Mutating an antibody Fv against a CopY family transcriptional regulator

The target, a CopY family transcriptional regulator from Actinomycetes, or possibly one domain of it: MHAGEHEEGRRRHGELEGQVLMVLWAADRPLTGAEVHEGLGAPELSYKTVLTVLTRLLGKGRVAREKVGRAFVFRPVPDGSADAAERMARVLARGADRAAVLQGFVDAIGPADEAMLRALLEGRPGRRP

The starting Fv, with heavy chain (HC) and light chain (LC) each numbered sequentially: VH: QVQLKESGPGLVAPSQSLSITCTVSGFSHPFYSGNWVRQPPGKGLEWLGMITYNGNTYYNSALKSRLSISKDNSKSQVFLKMNSLHTDDTARYYCARGPTGIMQYWGQGTTLTVSS VL: DIQMTQSPASLSASVGETVTITCRASGNVDEDLAWYQQKQGKSPQLLVYYADNLADGVPSRFSGSGSGTQYSLKINSLQPEDFGSYYCQHRHGSSFTFGGGTKLEIK

This is the structural model for those sequences.
Amino acid sequence: MHAGEHEEGRRRHGELEGQVLMVLWAADRPLTGAEVHEGLGAPELSYKTVLTVLTRLLGKGRVAREKVGRAFVFRPVPDGSADAAERMARVLARGADRAAVLQGFVDAIGPADEAMLRALLEGRPGRRP
Amino acid sequence: QVQLKESGPGLVAPSQSLSITCTVSGFSHPFYSGNWVRQPPGKGLEWLGMITYNGNTYYNSALKSRLSISKDNSKSQVFLKMNSLHTDDTARYYCARGPTGIMQYWGQGTTLTVSS
Amino acid sequence: DIQMTQSPASLSASVGETVTITCRASGNVDEDLAWYQQKQGKSPQLLVYYADNLADGVPSRFSGSGSGTQYSLKINSLQPEDFGSYYCQHRHGSSFTFGGGTKLEIK
């Protein structure tokens, strides 16, 4: 399936954001914008561009910022939805009777969440583990 | 505490080659480049080149044909090699580190004299 | 390569005065400009990076400014410890050129 030109432009934008996040996750501590710039390995990329991307990620909740001395440092924020989904998958994989675990989960959720789950499953292409 | 120390030969004859080692301590693998800067007696600072965190090298264009910068991360060392020395290469040589050529940390420098 | 023209080459001023040192770049350096101080017999020290960001530990009487091709370092209320040489450096692209320096003498 060919992605549209609109999607391709978005992919180039998201590639730099992904690279910045990878630098932040590779670090063993929060980084200044200058340290993020160094970690990208492209000194010809302007510092303003790096700050623009960090500011965009901050606005999306993908990074957090705090002031240390005179400088801001940045750290990655785990995707809360991805963390929750991973925990759910681990609980399911740990159970000896997956059907019973899934039935219990469905029984525990409310009607609105059940309707949403049904819609998501019906919209999903025929992908099985 | 971050410390940088340059180690070199002190005195070298013209036409020979220079090797200077910068040993870095107190770093916990920050995203910093390694830079080399020299200062002839009574003169200003001259940037020689850098090696980035991920190994890319950049050089002063006037000196590029004679310079080589490398590093050994396992020993926390950055190296400068300069070929075909002239008496004009007499200077104090500094290593310096910081992100993307911003030189936040400096060594004390080592003096090179090029003389017959 | 972008060339840096730093002025003045030397400057004498009294304690308490305000001085300004300038750098002109031969092309746009997009605020990728730093200022360094070098006291007699010592290694350089970073004062300012990205044109106007003061490095940690630098007194607030120092400030950087500028854009495009014109940049300045201002020192308010000079102190005796400010004596020494000052250098700008651009870091735009793959060329990292220092200015010629300014020697500041305190009367």

All structures and binding effects here were model predictions, so experiments might show something different.

We began with S to N at HC position 33 together with Y to F at LC position 50. This mutant was predicted to bind far less avidly than the starting design. HC S33 had hydrogen-bonded through its backbone to target E38, and LC Y50 had rested against target Y47. The mutant had no reliable pose, so we could not tell whether the bulkier N or the missing tyrosine hydroxyl was responsible.

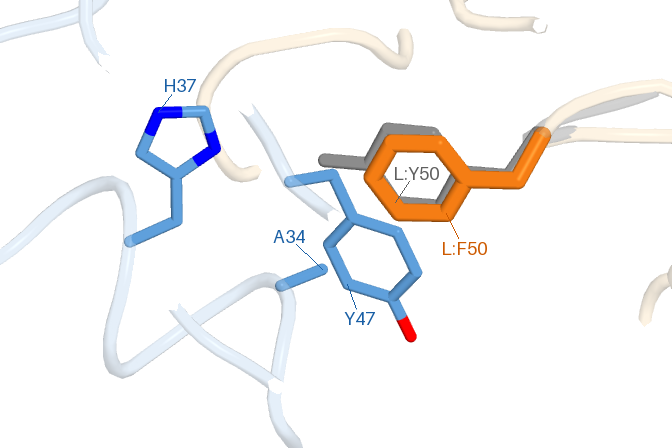
Y to F at LC position 50, overlaid on the earlier pose near target A34, H37 and Y47, with the old side chain gray, the new one orange and target residues blue. Here and below, any dashes link polar atoms that lie close in one sampled model; the text follows the consensus of the predictions, so the two can differ.

Next came S to F at HC position 28, in CDR-H1, and the modelled interface bound worse. The serine had made no lasting contact with the target, and the mutant could not be placed with confidence, so the contacts offered no explanation.

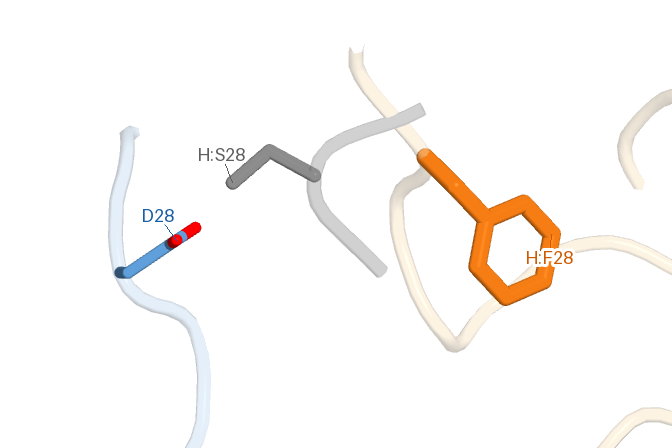
S to F at HC position 28, overlaid on the earlier pose near target D28.

Then we had S to D at HC position 33. Basically, this pushed predicted binding sharply downward. The serine's backbone bond to target E38 gave way to an uncertain pose. Aspartate would put a negative charge beside that glutamate, so repulsion was a plausible cause, along with the extra bulk.

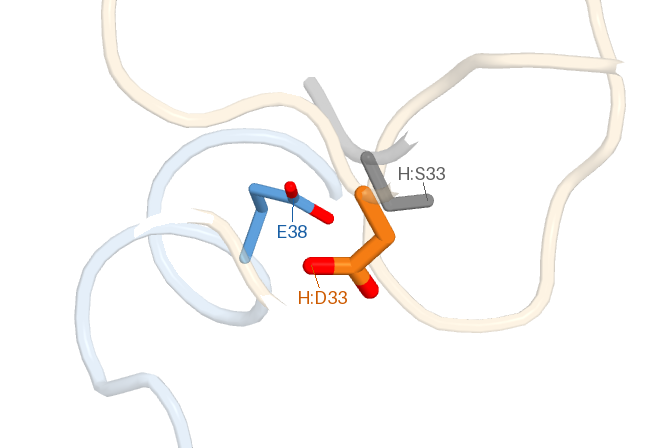
S to D at HC position 33, with target E38.

Another mutant paired F to L at HC position 31 with T to R at HC position 100. It was expected to bind much less avidly than the starting design. HC F31, in CDR-H1, had spread across target V23, A27, L31, E35, E38 and G39. HC T100, in CDR-H3, had leaned on target H37 and bonded through its backbone to E38. No dependable pose emerged. Leucine may have covered too little, or arginine may have been too long.

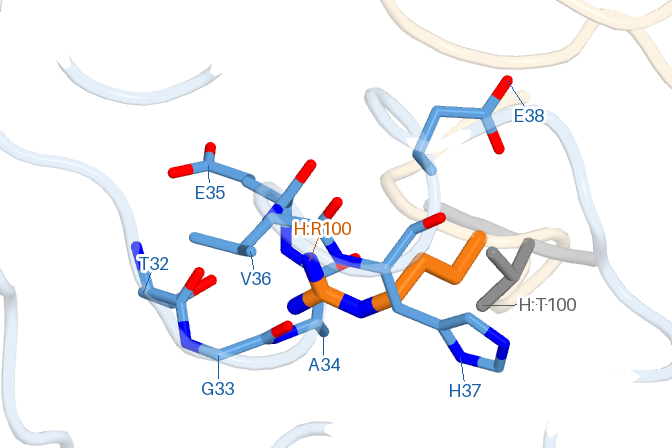
T to R at HC position 100, overlaid on the earlier pose beside target T32 through E38.

With G to R at LC position 93, in CDR-L3, the computed interface bound essentially no differently. The glycine had grazed target P43, and the arginine only grazed P43 and E44, forming no salt bridge. Elsewhere, LC Y50 reached target A34, LC R91 bonded to the target L45 backbone and LC S94 met P43, while HC Y58 lost its bond to target E44. We kept the starting design.

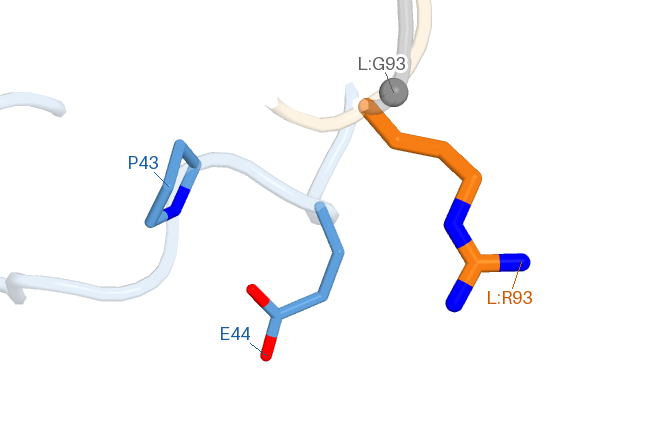
G to R at LC position 93, with target P43 and E44.

Changing E to W at LC position 31 drove predicted binding steeply down. This CDR-L1 glutamate had formed a salt bridge with target K48, and the mutant had no trustworthy pose. A large neutral ring cannot supply that negative charge, which suggested that the pairing mattered.

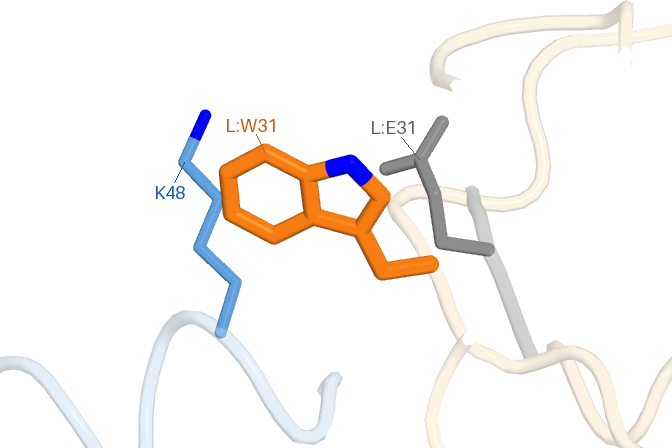
E to W at LC position 31, with target K48.

We then looked at F to N at HC position 31 with P to M at HC position 99. This mutant was likely to bind far less avidly than the starting design. It replaced the broad ring of HC F31 with a small polar group, and the rigid proline lying against target A34 and E35 with a flexible chain. The pose became uncertain, and either mutation could have done the damage.

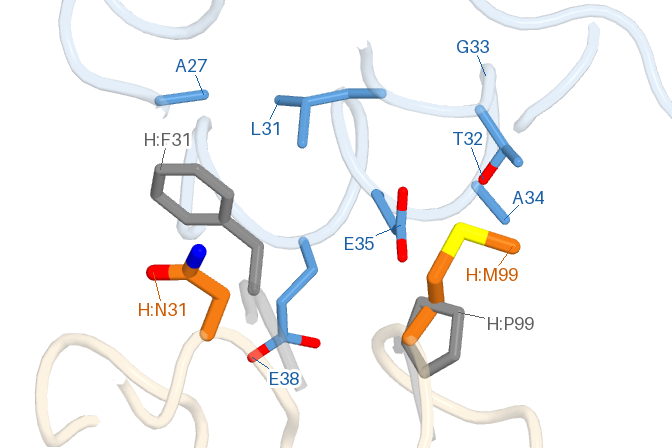
F to N at HC position 31 and P to M at HC position 99, overlaid on the earlier pose near target A27, L31, A34, E35 and E38.

For F to L at HC position 31 with T to E at HC position 100, the modelled interface bound much worse. No convincing pose replaced the old contacts around target H37 and E38. A glutamate near target E38 might be repelled, but leucine had now accompanied both charges at HC position 100, so the lost ring could have explained both results.

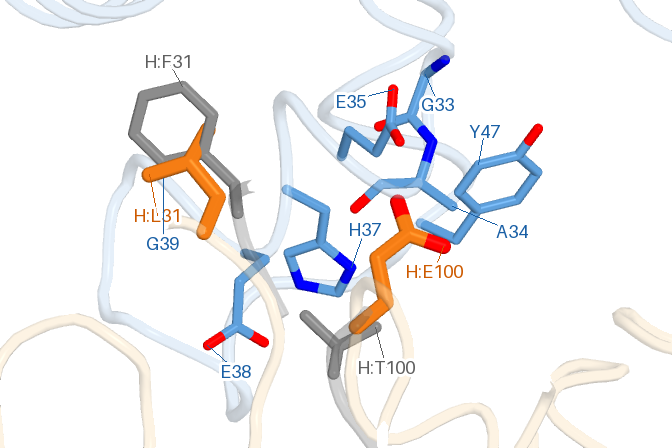
F to L at HC position 31 and T to E at HC position 100, overlaid on the earlier pose near target E35, H37, E38 and G39.

Next, Y to I at LC position 50 pushed expected binding a long way down. The CDR-L2 tyrosine had lain against target Y47, while the mutant could not be placed reliably. Branched isoleucine probably could not reproduce the reach and flat face of tyrosine.

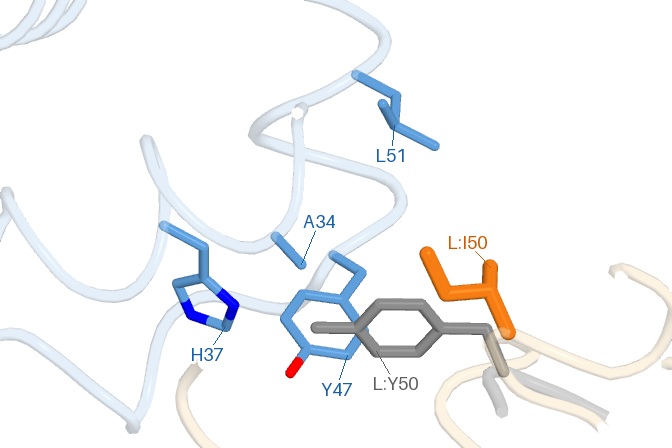
Y to I at LC position 50, with target A34, H37, Y47 and L51.

The mutant with A to L at LC position 55, also in CDR-L2, was predicted to bind more avidly than the starting design. Both residues bonded through their backbone to target R70. Neighboring LC D56 gained contact with target G69, and HC Y58 lost its bond to target E44. The leucine added no contact itself, so any benefit was presumably indirect. This became the best design so far.

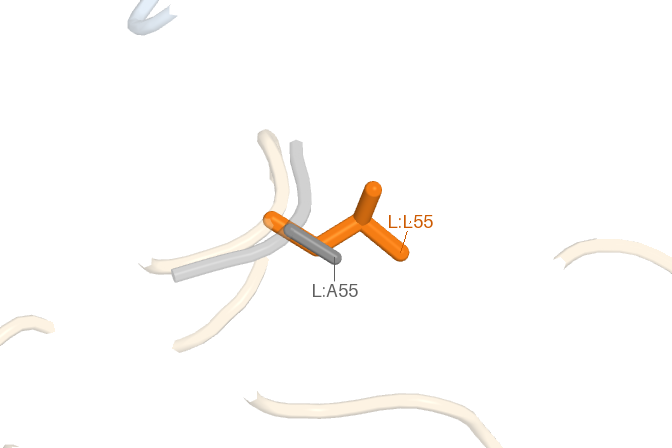
A to L at LC position 55, with no target residue near enough to be shown.

On that background came P to T at HC position 30 and T to I at HC position 100, and the computed interface bound better. HC position 30 remained peripheral, brushing target R29 but no longer E35. At HC position 100, isoleucine gave up threonine's side-chain hydrogen bond to target E38, kept the backbone bond, and nestled against H37 and E38 as well as P43. HC N54 gained a bond to the target G39 backbone, and LC D32 engaged target S46 and the Y47 backbone. Fuller nonpolar packing was a plausible reason, though neither mutation was tested alone. We carried both forward.

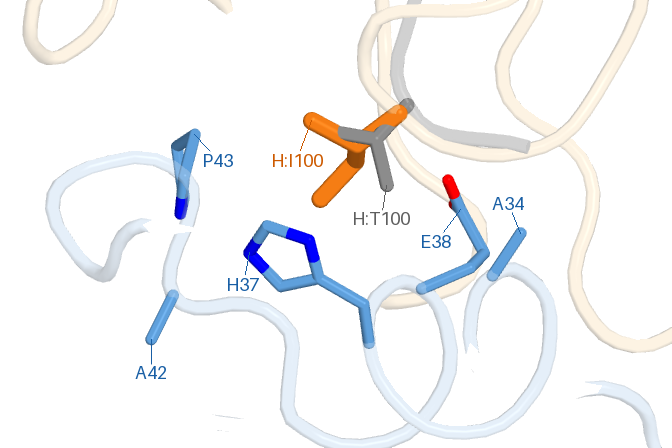
T to I at HC position 100, with target A34, H37, E38, A42 and P43.

Then S to G at HC position 33 sent predicted binding sharply downward. In the best design so far, the serine held target E38 through both backbone and side chain. Glycine kept only the backbone bond, and HC F31 lost contact with E38 too. With the earlier results, this suggested that the position needed a small hydrogen-bond donor, and that smallness alone was insufficient.

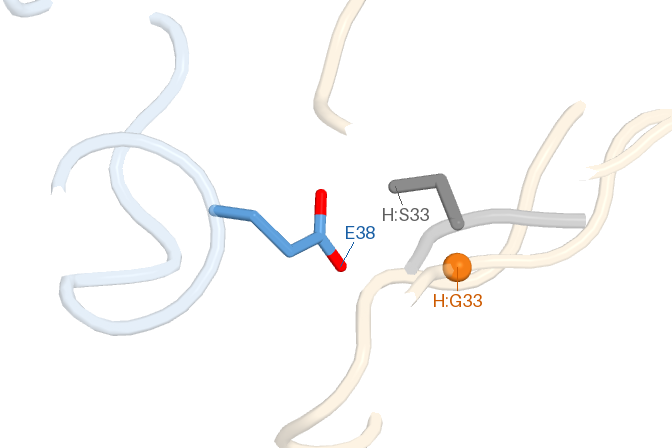
S to G at HC position 33, with target E38.

With T to S at HC position 52, in CDR-H2, the mutant was likely to bind about as well as the best design so far. Both residues only skimmed target E38, so the methyl group apparently mattered little, although HC S33 lost its backbone bond to E38. The threonine stayed.

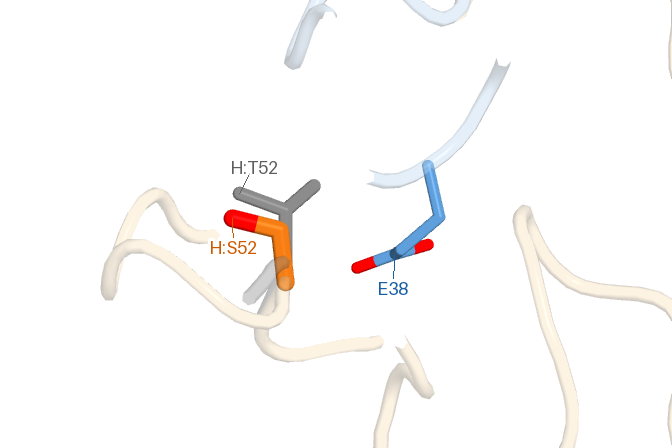
T to S at HC position 52, with target E38.

For S to I at HC position 33 with G to K at HC position 98, the modelled interface bound far worse. The serine had bonded to target E38, which the glycine had just brushed, and the mutant had no dependable pose. Losing the hydroxyl fitted the earlier pattern, but a long lysine might also have crowded the site despite its complementary charge.

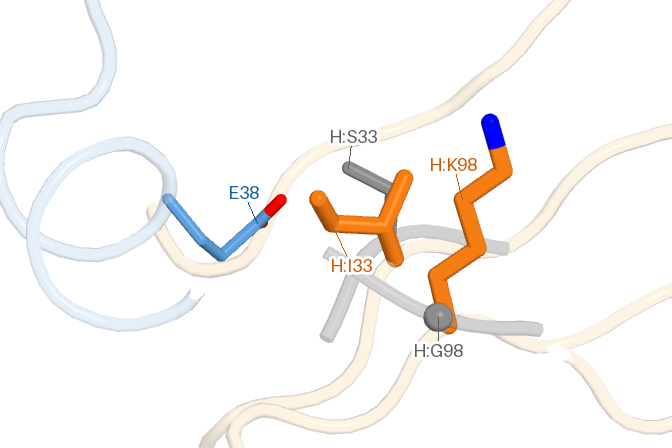
S to I at HC position 33 and G to K at HC position 98, overlaid on the earlier pose near target E38.

Changing R to T at LC position 91, in CDR-L3, pushed predicted binding upward. The arginine had bonded to the backbone of target P43, which threonine merely grazed. However, HC N56 gained a bond to the target G41 backbone, HC I100 packed against G41, and LC D56 against target R70. Removing a long side chain may have let the loops settle closer. We kept this mutation.

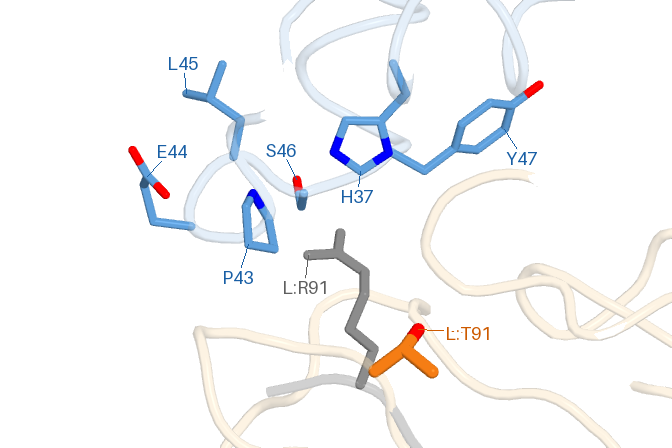
R to T at LC position 91, with target H37 and P43 through Y47.

That made the overall best design, with HC T30 and I100 and LC L55 and T91. It was predicted to bind far better than the start, with moderate confidence in its interface.

Its sequence: VH: QVQLKESGPGLVAPSQSLSITCTVSGFSHTFYSGNWVRQPPGKGLEWLGMITYNGNTYYNSALKSRLSISKDNSKSQVFLKMNSLHTDDTARYYCARGPIGIMQYWGQGTTLTVSS VL: DIQMTQSPASLSASVGETVTITCRASGNVDEDLAWYQQKQGKSPQLLVYYADNLLDGVPSRFSGSGSGTQYSLKINSLQPEDFGSYYCQHTHGSSFTFGGGTKLEIK

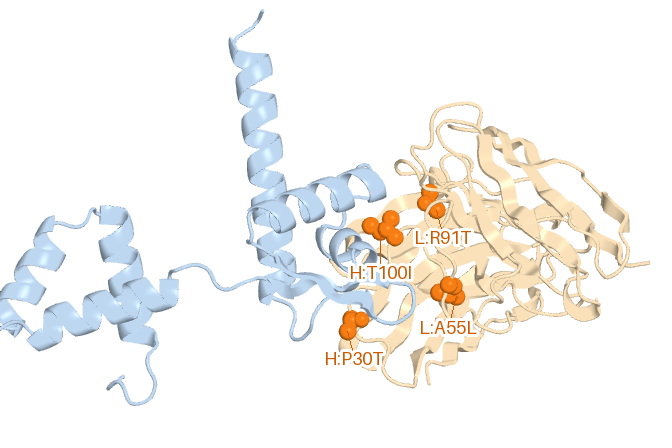
The whole final complex, with the target pale blue, the binder pale orange and side chains differing from the start as orange spheres.

So what did this target want? The predictions favored a small hydroxyl at HC position 33 to hold the helical target E38, and nonpolar isoleucine at HC position 100 against target H37, E38 and P43. They also favored the aromatic HC F31 over target A27 and L31, although HC positions 31 and 100 were only ever changed alongside others. On the LC, they favored tyrosine at position 50 against target Y47, an acid at position 31 facing target K48, leucine at position 55 in the loop whose backbone held target R70, and a compact threonine at position 91. They argued against replacing HC S33, giving up those aromatic rings or the salt bridge, and putting a bulky ring at HC position 28.